The starting design is a nanobody of 122 residues, set against a DsrE family protein from Weissella soli.

Target sequence: MDVIFHIDETIKWPTVLSNLKHMNEWYKQTGTTGTIELLINGEAVEQAMKASDVNFTEMIDRNIKIAVCQNSLDQRQIAKEDLKDAVSLVVPSGVVELAIKQQQGYSYIKP

Starting nanobody: QVQLVESGGGLVQAGGSLRLSCAASGSVSRINQAGWYRQAPGKQRELVAVILPRGSTIYADSVEGRSTISSDNAKNTVYLQLSSLKPEDTAVYYCNAFIELAGRPGYYDDYWGQGTQVTVSS

Predicted starting complex, target first:
Amino acid sequence: MDVIFHIDETIKWPTVLSNLKHMNEWYKQTGTTGTIELLINGEAVEQAMKASDVNFTEMIDRNIKIAVCQNSLDQRQIAKEDLKDAVSLVVPSGVVELAIKQQQGYSYIKP
Amino acid sequence: QVQLVESGGGLVQAGGSLRLSCAASGSVSRINQAGWYRQAPGKQRELVAVILPRGSTIYADSVEGRSTISSDNAKNTVYLQLSSLKPEDTAVYYCNAFIELAGRPGYYDDYWGQGTQVTVSS
């Protein structure tokens, strides 16, 4: 089962992190396999910067793939060099990534 | 198609060392994020080490200080060096990699190897 989580508002980080943790726990408890991806766009890209104290380490431990929208970075003048090392990839457009993954059978989740 | 093939496993005495290799073959443009996981009999699969796209590394507490993950982008290969091996390190070791496919720029997918057995005798 493949899932893509979406965050675009800074205030949602605690909820999104908690839901990602619980989804990973459910995968482990049930023996479910598949990709868990987090797509970050809008204002939420600010917490993907090295300067942010939002902790991404637990997502890496859980093999959660972290994707950040390039358009959202450009709108905020954030360089790729300023992103946390935990960011797996930078996609050209967040909305396109969401559409592509859903077309590939990913379940979409926006907490 | 992409395949990950692990090698370098086997039987080793406690205190010894092994180097595991994970070679990506097929339609590989680049390896983005890669890691090693292990599963001992009767246990859940657990993280051993991850190398991130920018070169930073993360290690499980159980292997920190006695393991090194590295990559060779020219060979599409990821390595795990294990030293000071203990019987508790006995497990099947799996390679994982997040790979951009050749011919589909910007398309990444997650791949797993079939595993290589590491057995540490006392």

Positions run sequentially along each chain, with no antibody numbering scheme. Every structure here is computed, and every effect on binding is judged from those models rather than measured.

The nanobody uses all three CDRs and part of its framework. CDR1 hydrogen-bonds to target S88, while CDR2 lies across target I60, D85 and S88 and reaches the backbone of K80. CDR3 covers target K65, L89 and Q104, and the framework meets target K28, D61 and N63. Each variant is built on, and compared with, the best design so far, which we call the working design.

What happens with R54→N + F98→D, in CDR2 and CDR3?

Result: The pair is predicted to impair binding severely, and the variant cannot be placed reliably on the target. Binder R54 hydrogen-bonds to the backbone of target K80, and F98 rests against target K65, S88 and L89. Asparagine shortens the reach and aspartate replaces a greasy ring with a charge, so either could be responsible.

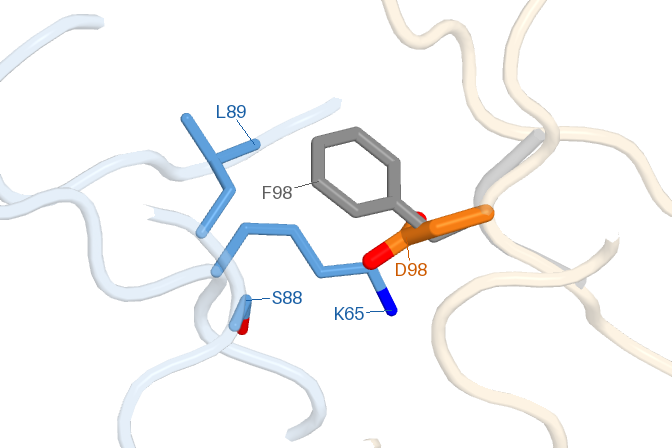
F98→D overlaid on the earlier pose near target K65, S88 and L89, with the old side chain gray, the new one orange and target residues blue. Here and below, any dashes link polar atoms that lie close in one sampled model; the text follows the consensus of the predictions, so the two can differ.

What about R54→T on its own?

Result: This too is predicted to impair binding greatly, leaving the pose uncertain. Threonine removes a positive charge near target K50, which might seem helpful. But it is probably too short to reach the K80 backbone, and arginine's reach appears to matter more than that repulsion.

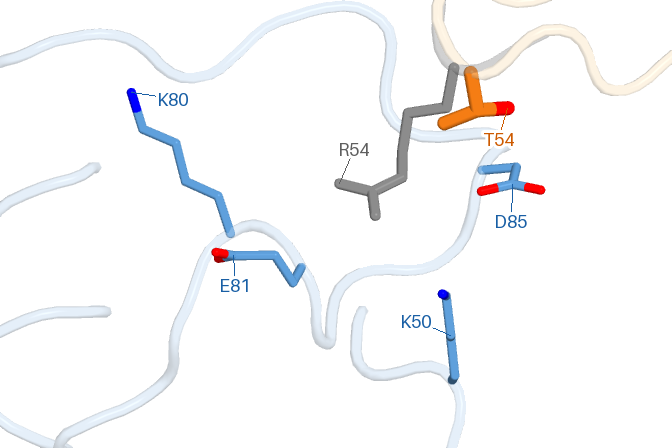
R54→T overlaid on the earlier pose, with target K50, K80, E81 and D85.

How does V50→R, in CDR2, fare?

Result: Predicted binding is badly impaired, and no dependable complex emerges. Binder V50 sits against target I60, a nonpolar surface that would offer little to a long, charged side chain.

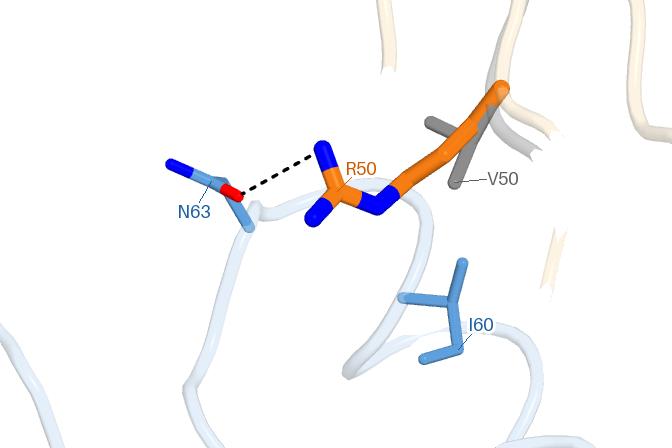
V50→R beside target I60 and N63.

And V50→L, at the same position?

Result: Leucine is also predicted to impair binding sharply, again without a trustworthy pose. It is nonpolar like valine, so charge cannot explain both outcomes. Both replacements are larger, which suggests that room beside target I60 is limited.

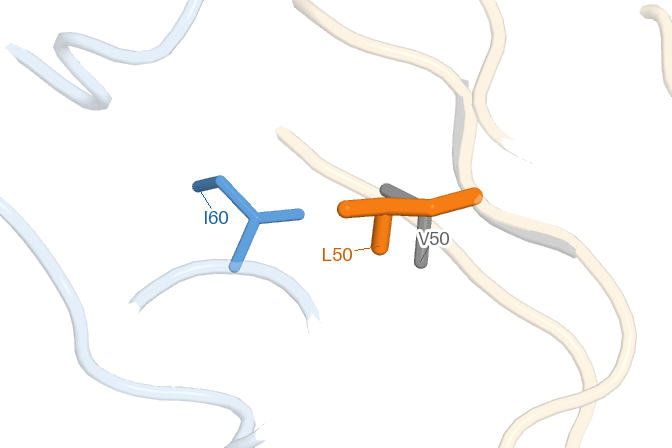
V50→L overlaid on the earlier pose, next to target I60.

What follows from S56→D + I58→V, both in CDR2?

Result: Together they are predicted to impair binding heavily, and the placement becomes unreliable. Binder S56 hydrogen-bonds to target D85, where an aspartate would face another negative charge. Valine also trims the side chain that touches target I60. Repulsion is a plausible cause, but the swaps are not separated.

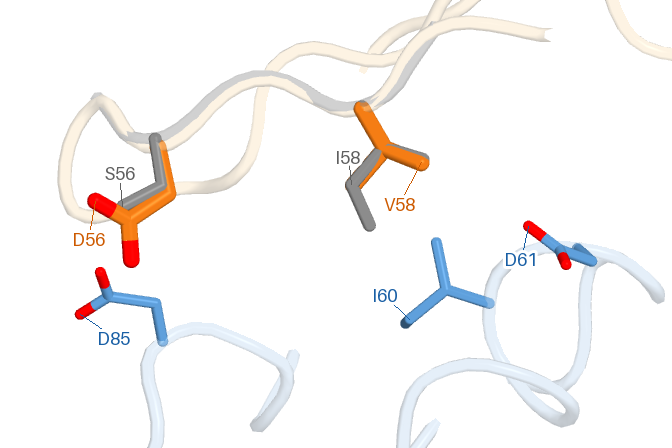
S56→D + I58→V overlaid on the earlier pose, with target I60, D61 and D85.

What does V28→I do in CDR1?

Result: It is predicted to impair binding drastically, with no well-defined pose. Binder V28 has no consistent contact with the target, so the contacts do not explain this.

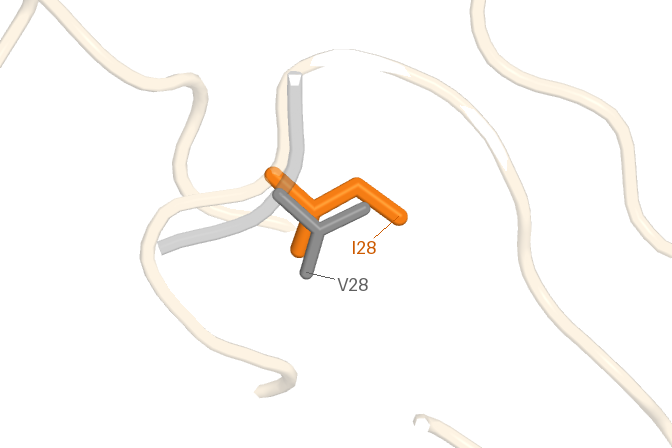
V28→I, with no target residue near enough to draw.

How about I58→T, back in CDR2?

Result: Predicted binding is essentially unchanged, and the working design keeps I58. Threonine leans on target I60 as isoleucine does. It is branched too, and its methyl group may supply enough nonpolar surface.

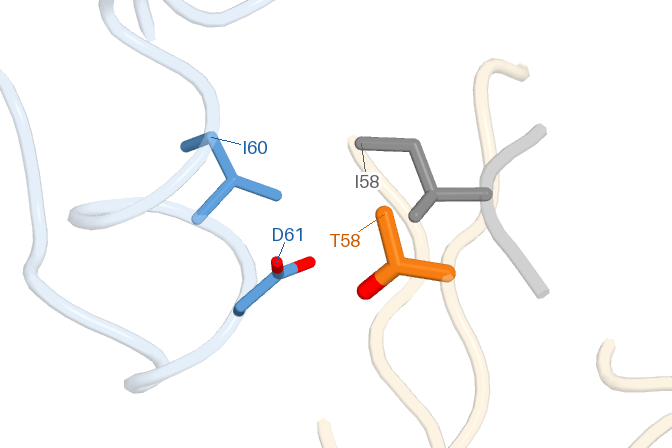
I58→T beside target I60 and D61.

What comes of D109→E, in CDR3?

Result: The swap is predicted to improve binding, and it enters the working design. Aspartate only grazes target Y106, and the longer glutamate makes no steady contact in this model. The gain has no evident explanation in the contacts.

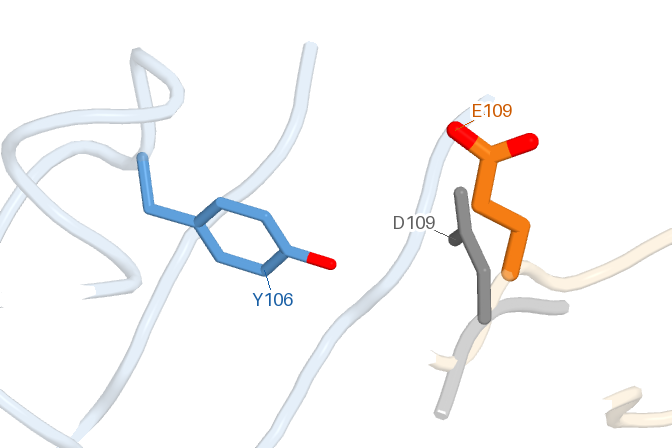
D109→E near target Y106.

Where does L52→V, in CDR2, leave us?

Result: Binding is predicted to stay about level, so L52 remains. Leucine lies against target D85 and A86, whereas valine meets I60 and S88. Binder Q33 gains hydrogen bonds to target N63 and the I64 backbone, plus contact with K65, but binder S56 loses its bond to D85. The gains and losses seem to cancel.

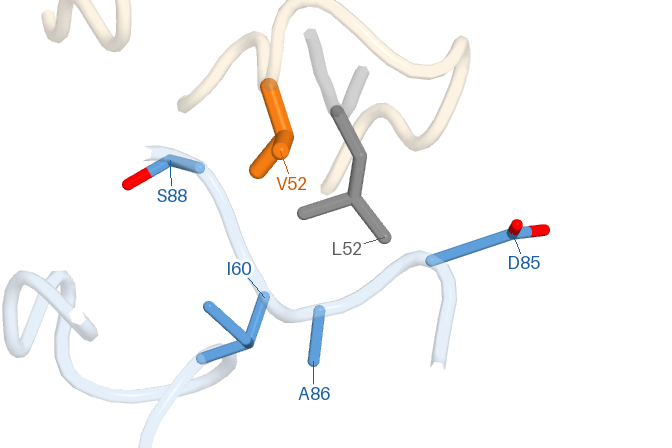
L52→V among target I60, D85, A86 and S88.

And if the swap is L52→G?

Result: A large impairment of binding is predicted, and the nanobody finds no reliable position. Glycine removes the side chain that meets target D85 and A86 and may loosen the loop. Since valine is tolerated, this position probably needs some nonpolar bulk.

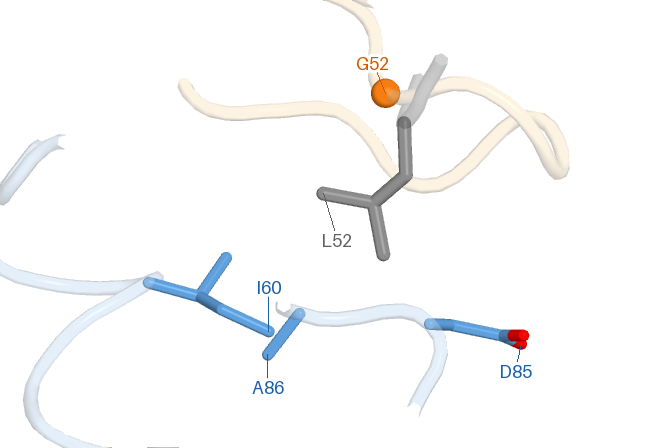
L52→G with target I60, D85 and A86.

What do we get from R54→K + D110→F, in CDR2 and CDR3?

Result: The combination is predicted to impair binding severely, leaving the pose in doubt. Binder R54 bonds to the target K80 backbone and touches E81; lysine keeps its charge but lacks its broad hydrogen-bonding head. Phenylalanine cannot make D110's salt bridge with target K65 and adds bulk to a polar site. We cannot apportion the loss.

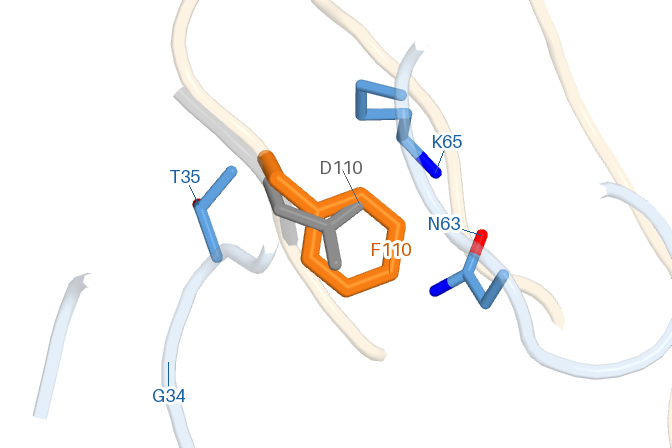
D110→F overlaid on the earlier pose, with target G34, T35, N63 and K65.

What is the effect of P53→S + N96→T, in CDR2 and CDR3?

Result: These swaps are predicted to improve binding, and both are carried forward. Proline simply rests on target S88. Serine keeps that contact and, having donors that proline lacks, hydrogen-bonds to the backbone of V87 and S88. Binder T96 preserves the bond that N96 now makes to target N63, and binder Y37 gains one to the target I60 backbone. The added bonds may explain the gain, though neither swap is tested alone.

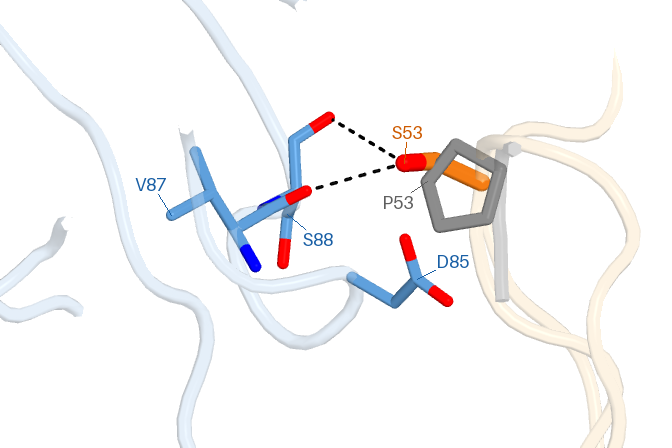
P53→S beside target D85, V87 and S88.

Does R104→Y, in CDR3, make a difference?

Result: Little change in binding is predicted, and R104 stays. Arginine only brushes target Q104, and tyrosine finds no lasting partner. Binder V50 also loses touch with target I60, at little apparent cost.

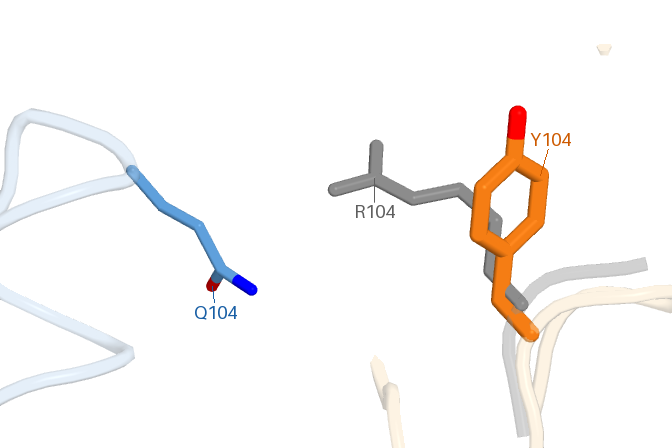
R104→Y near target Q104.

What about E109→L, also in CDR3?

Result: Leucine is predicted to impair binding and is not kept. In the current working design, binder E109 hydrogen-bonds to target T35 and Y106, though it lies near the like charge of D2. Leucine removes that charge but cannot make the bonds, and only skims target Q104 and Y106. The lost bonds seem to outweigh the relief.

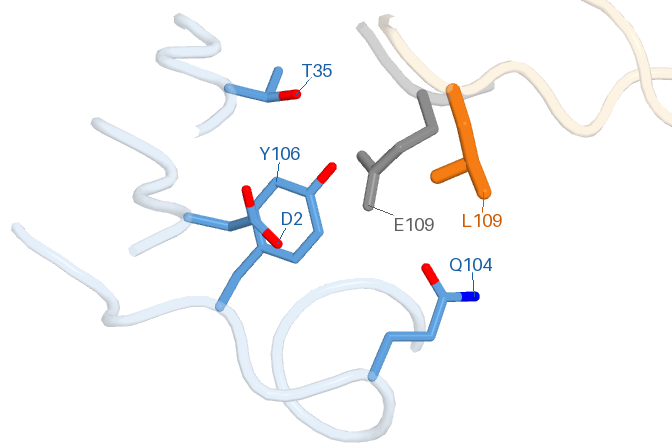
E109→L with target D2, T35, Q104 and Y106.

And how does E109→H compare?

Result: Histidine is predicted to improve binding, so the working design takes it up. It gives up the bond to target T35 but keeps one to Y106, with no negative charge near D2. Set beside leucine, this suggests that shedding the charge pays when hydrogen bonding survives.

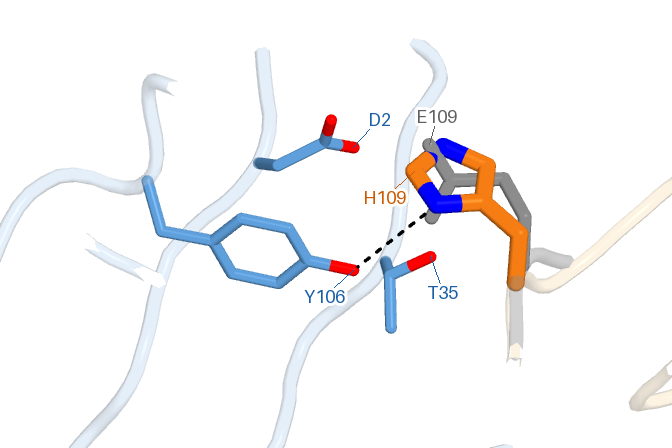
E109→H with target D2, T35 and Y106.

What happens in CDR2 with S53→Y + R54→E?

Result: Binding is predicted to be greatly impaired, and the complex is no longer modelled with confidence. Binder S53 bonds to the backbone of target V87 and S88, where tyrosine may be too large. R54 now bonds to the backbone of target L83 and K84, and glutamate cannot donate to backbone carbonyls. Either change could account for the outcome.

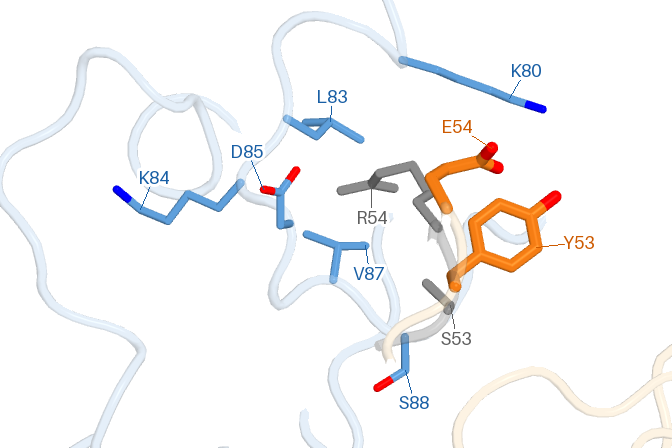
S53→Y + R54→E with target K80, L83, K84, D85, V87 and S88.

What do Q33→E + D110→N do, in CDR1 and CDR3?

Result: The pair is predicted to improve binding and joins the working design. Binder Q33 touches target K65 and bonds to S88; glutamate keeps that bond and forms a salt bridge with K65. Binder N110 gives up aspartate's bridge to K65 and its bond to target N63, but still touches K65 and keeps a backbone hydrogen bond to T35. In effect, the lysine's acidic partner moves from CDR3 to CDR1.

Elsewhere, binder L47 gains contact with target I60, binder R104 bonds to target Q104, and the backbone of binder Y108 bonds to target K101. The benefit may come from this wider adjustment, and belongs to the two swaps jointly.

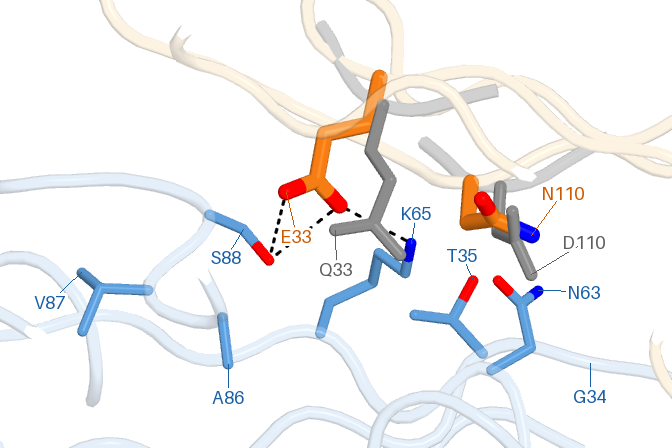
Q33→E + D110→N with target T35, N63, K65 and S88 among the surrounding residues.

This variant is the best overall. It differs from the start by Q33→E + P53→S + N96→T + D109→H + D110→N, and is predicted to bind far better, with a confidently modelled interface.

Final nanobody: QVQLVESGGGLVQAGGSLRLSCAASGSVSRINEAGWYRQAPGKQRELVAVILSRGSTIYADSVEGRSTISSDNAKNTVYLQLSSLKPEDTAVYYCTAFIELAGRPGYYHNYWGQGTQVTVSS

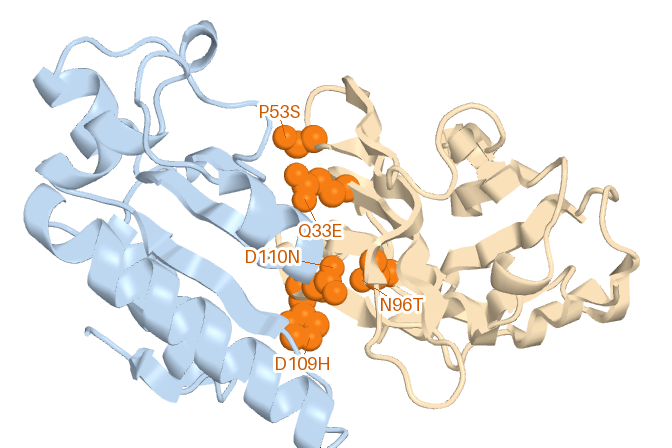
The whole final complex, with the target pale blue, the binder pale orange and the side chains changed from the start as orange spheres.

So what does this target want from a binder? Along its loop from K80 to S88, the predictions favor hydrogen bonds, many of them to backbone. That means a long arginine at binder position 54 and small hydroxyl side chains at 53 and 56, supported by N32. Every variant that replaces R54 fares much worse, although only threonine is tested alone.

Around target I60, the models favor modest nonpolar bulk from binder L47, L52 and I58, with valine tolerated at 52 and threonine at 58. Target K65 is best served by an acidic partner, here binder E33 in combination with N110, while F98 covers K65, S88 and L89. Target N63 takes hydrogen bonds from binder Y37 and T96. Binder Y107 and Y108 cover target L89, I100, K101 and Q104, and position 109 does best with histidine, which bonds to Y106 without setting an acid beside D2.

The predictions argue against enlarging binder V50, stripping position 52 to glycine, putting leucine at 109 or isoleucine at 28. Less certainly, because the evidence comes from paired swaps, they also discourage acids at 54, 56 and 98, and large aromatic rings at 53 and 110.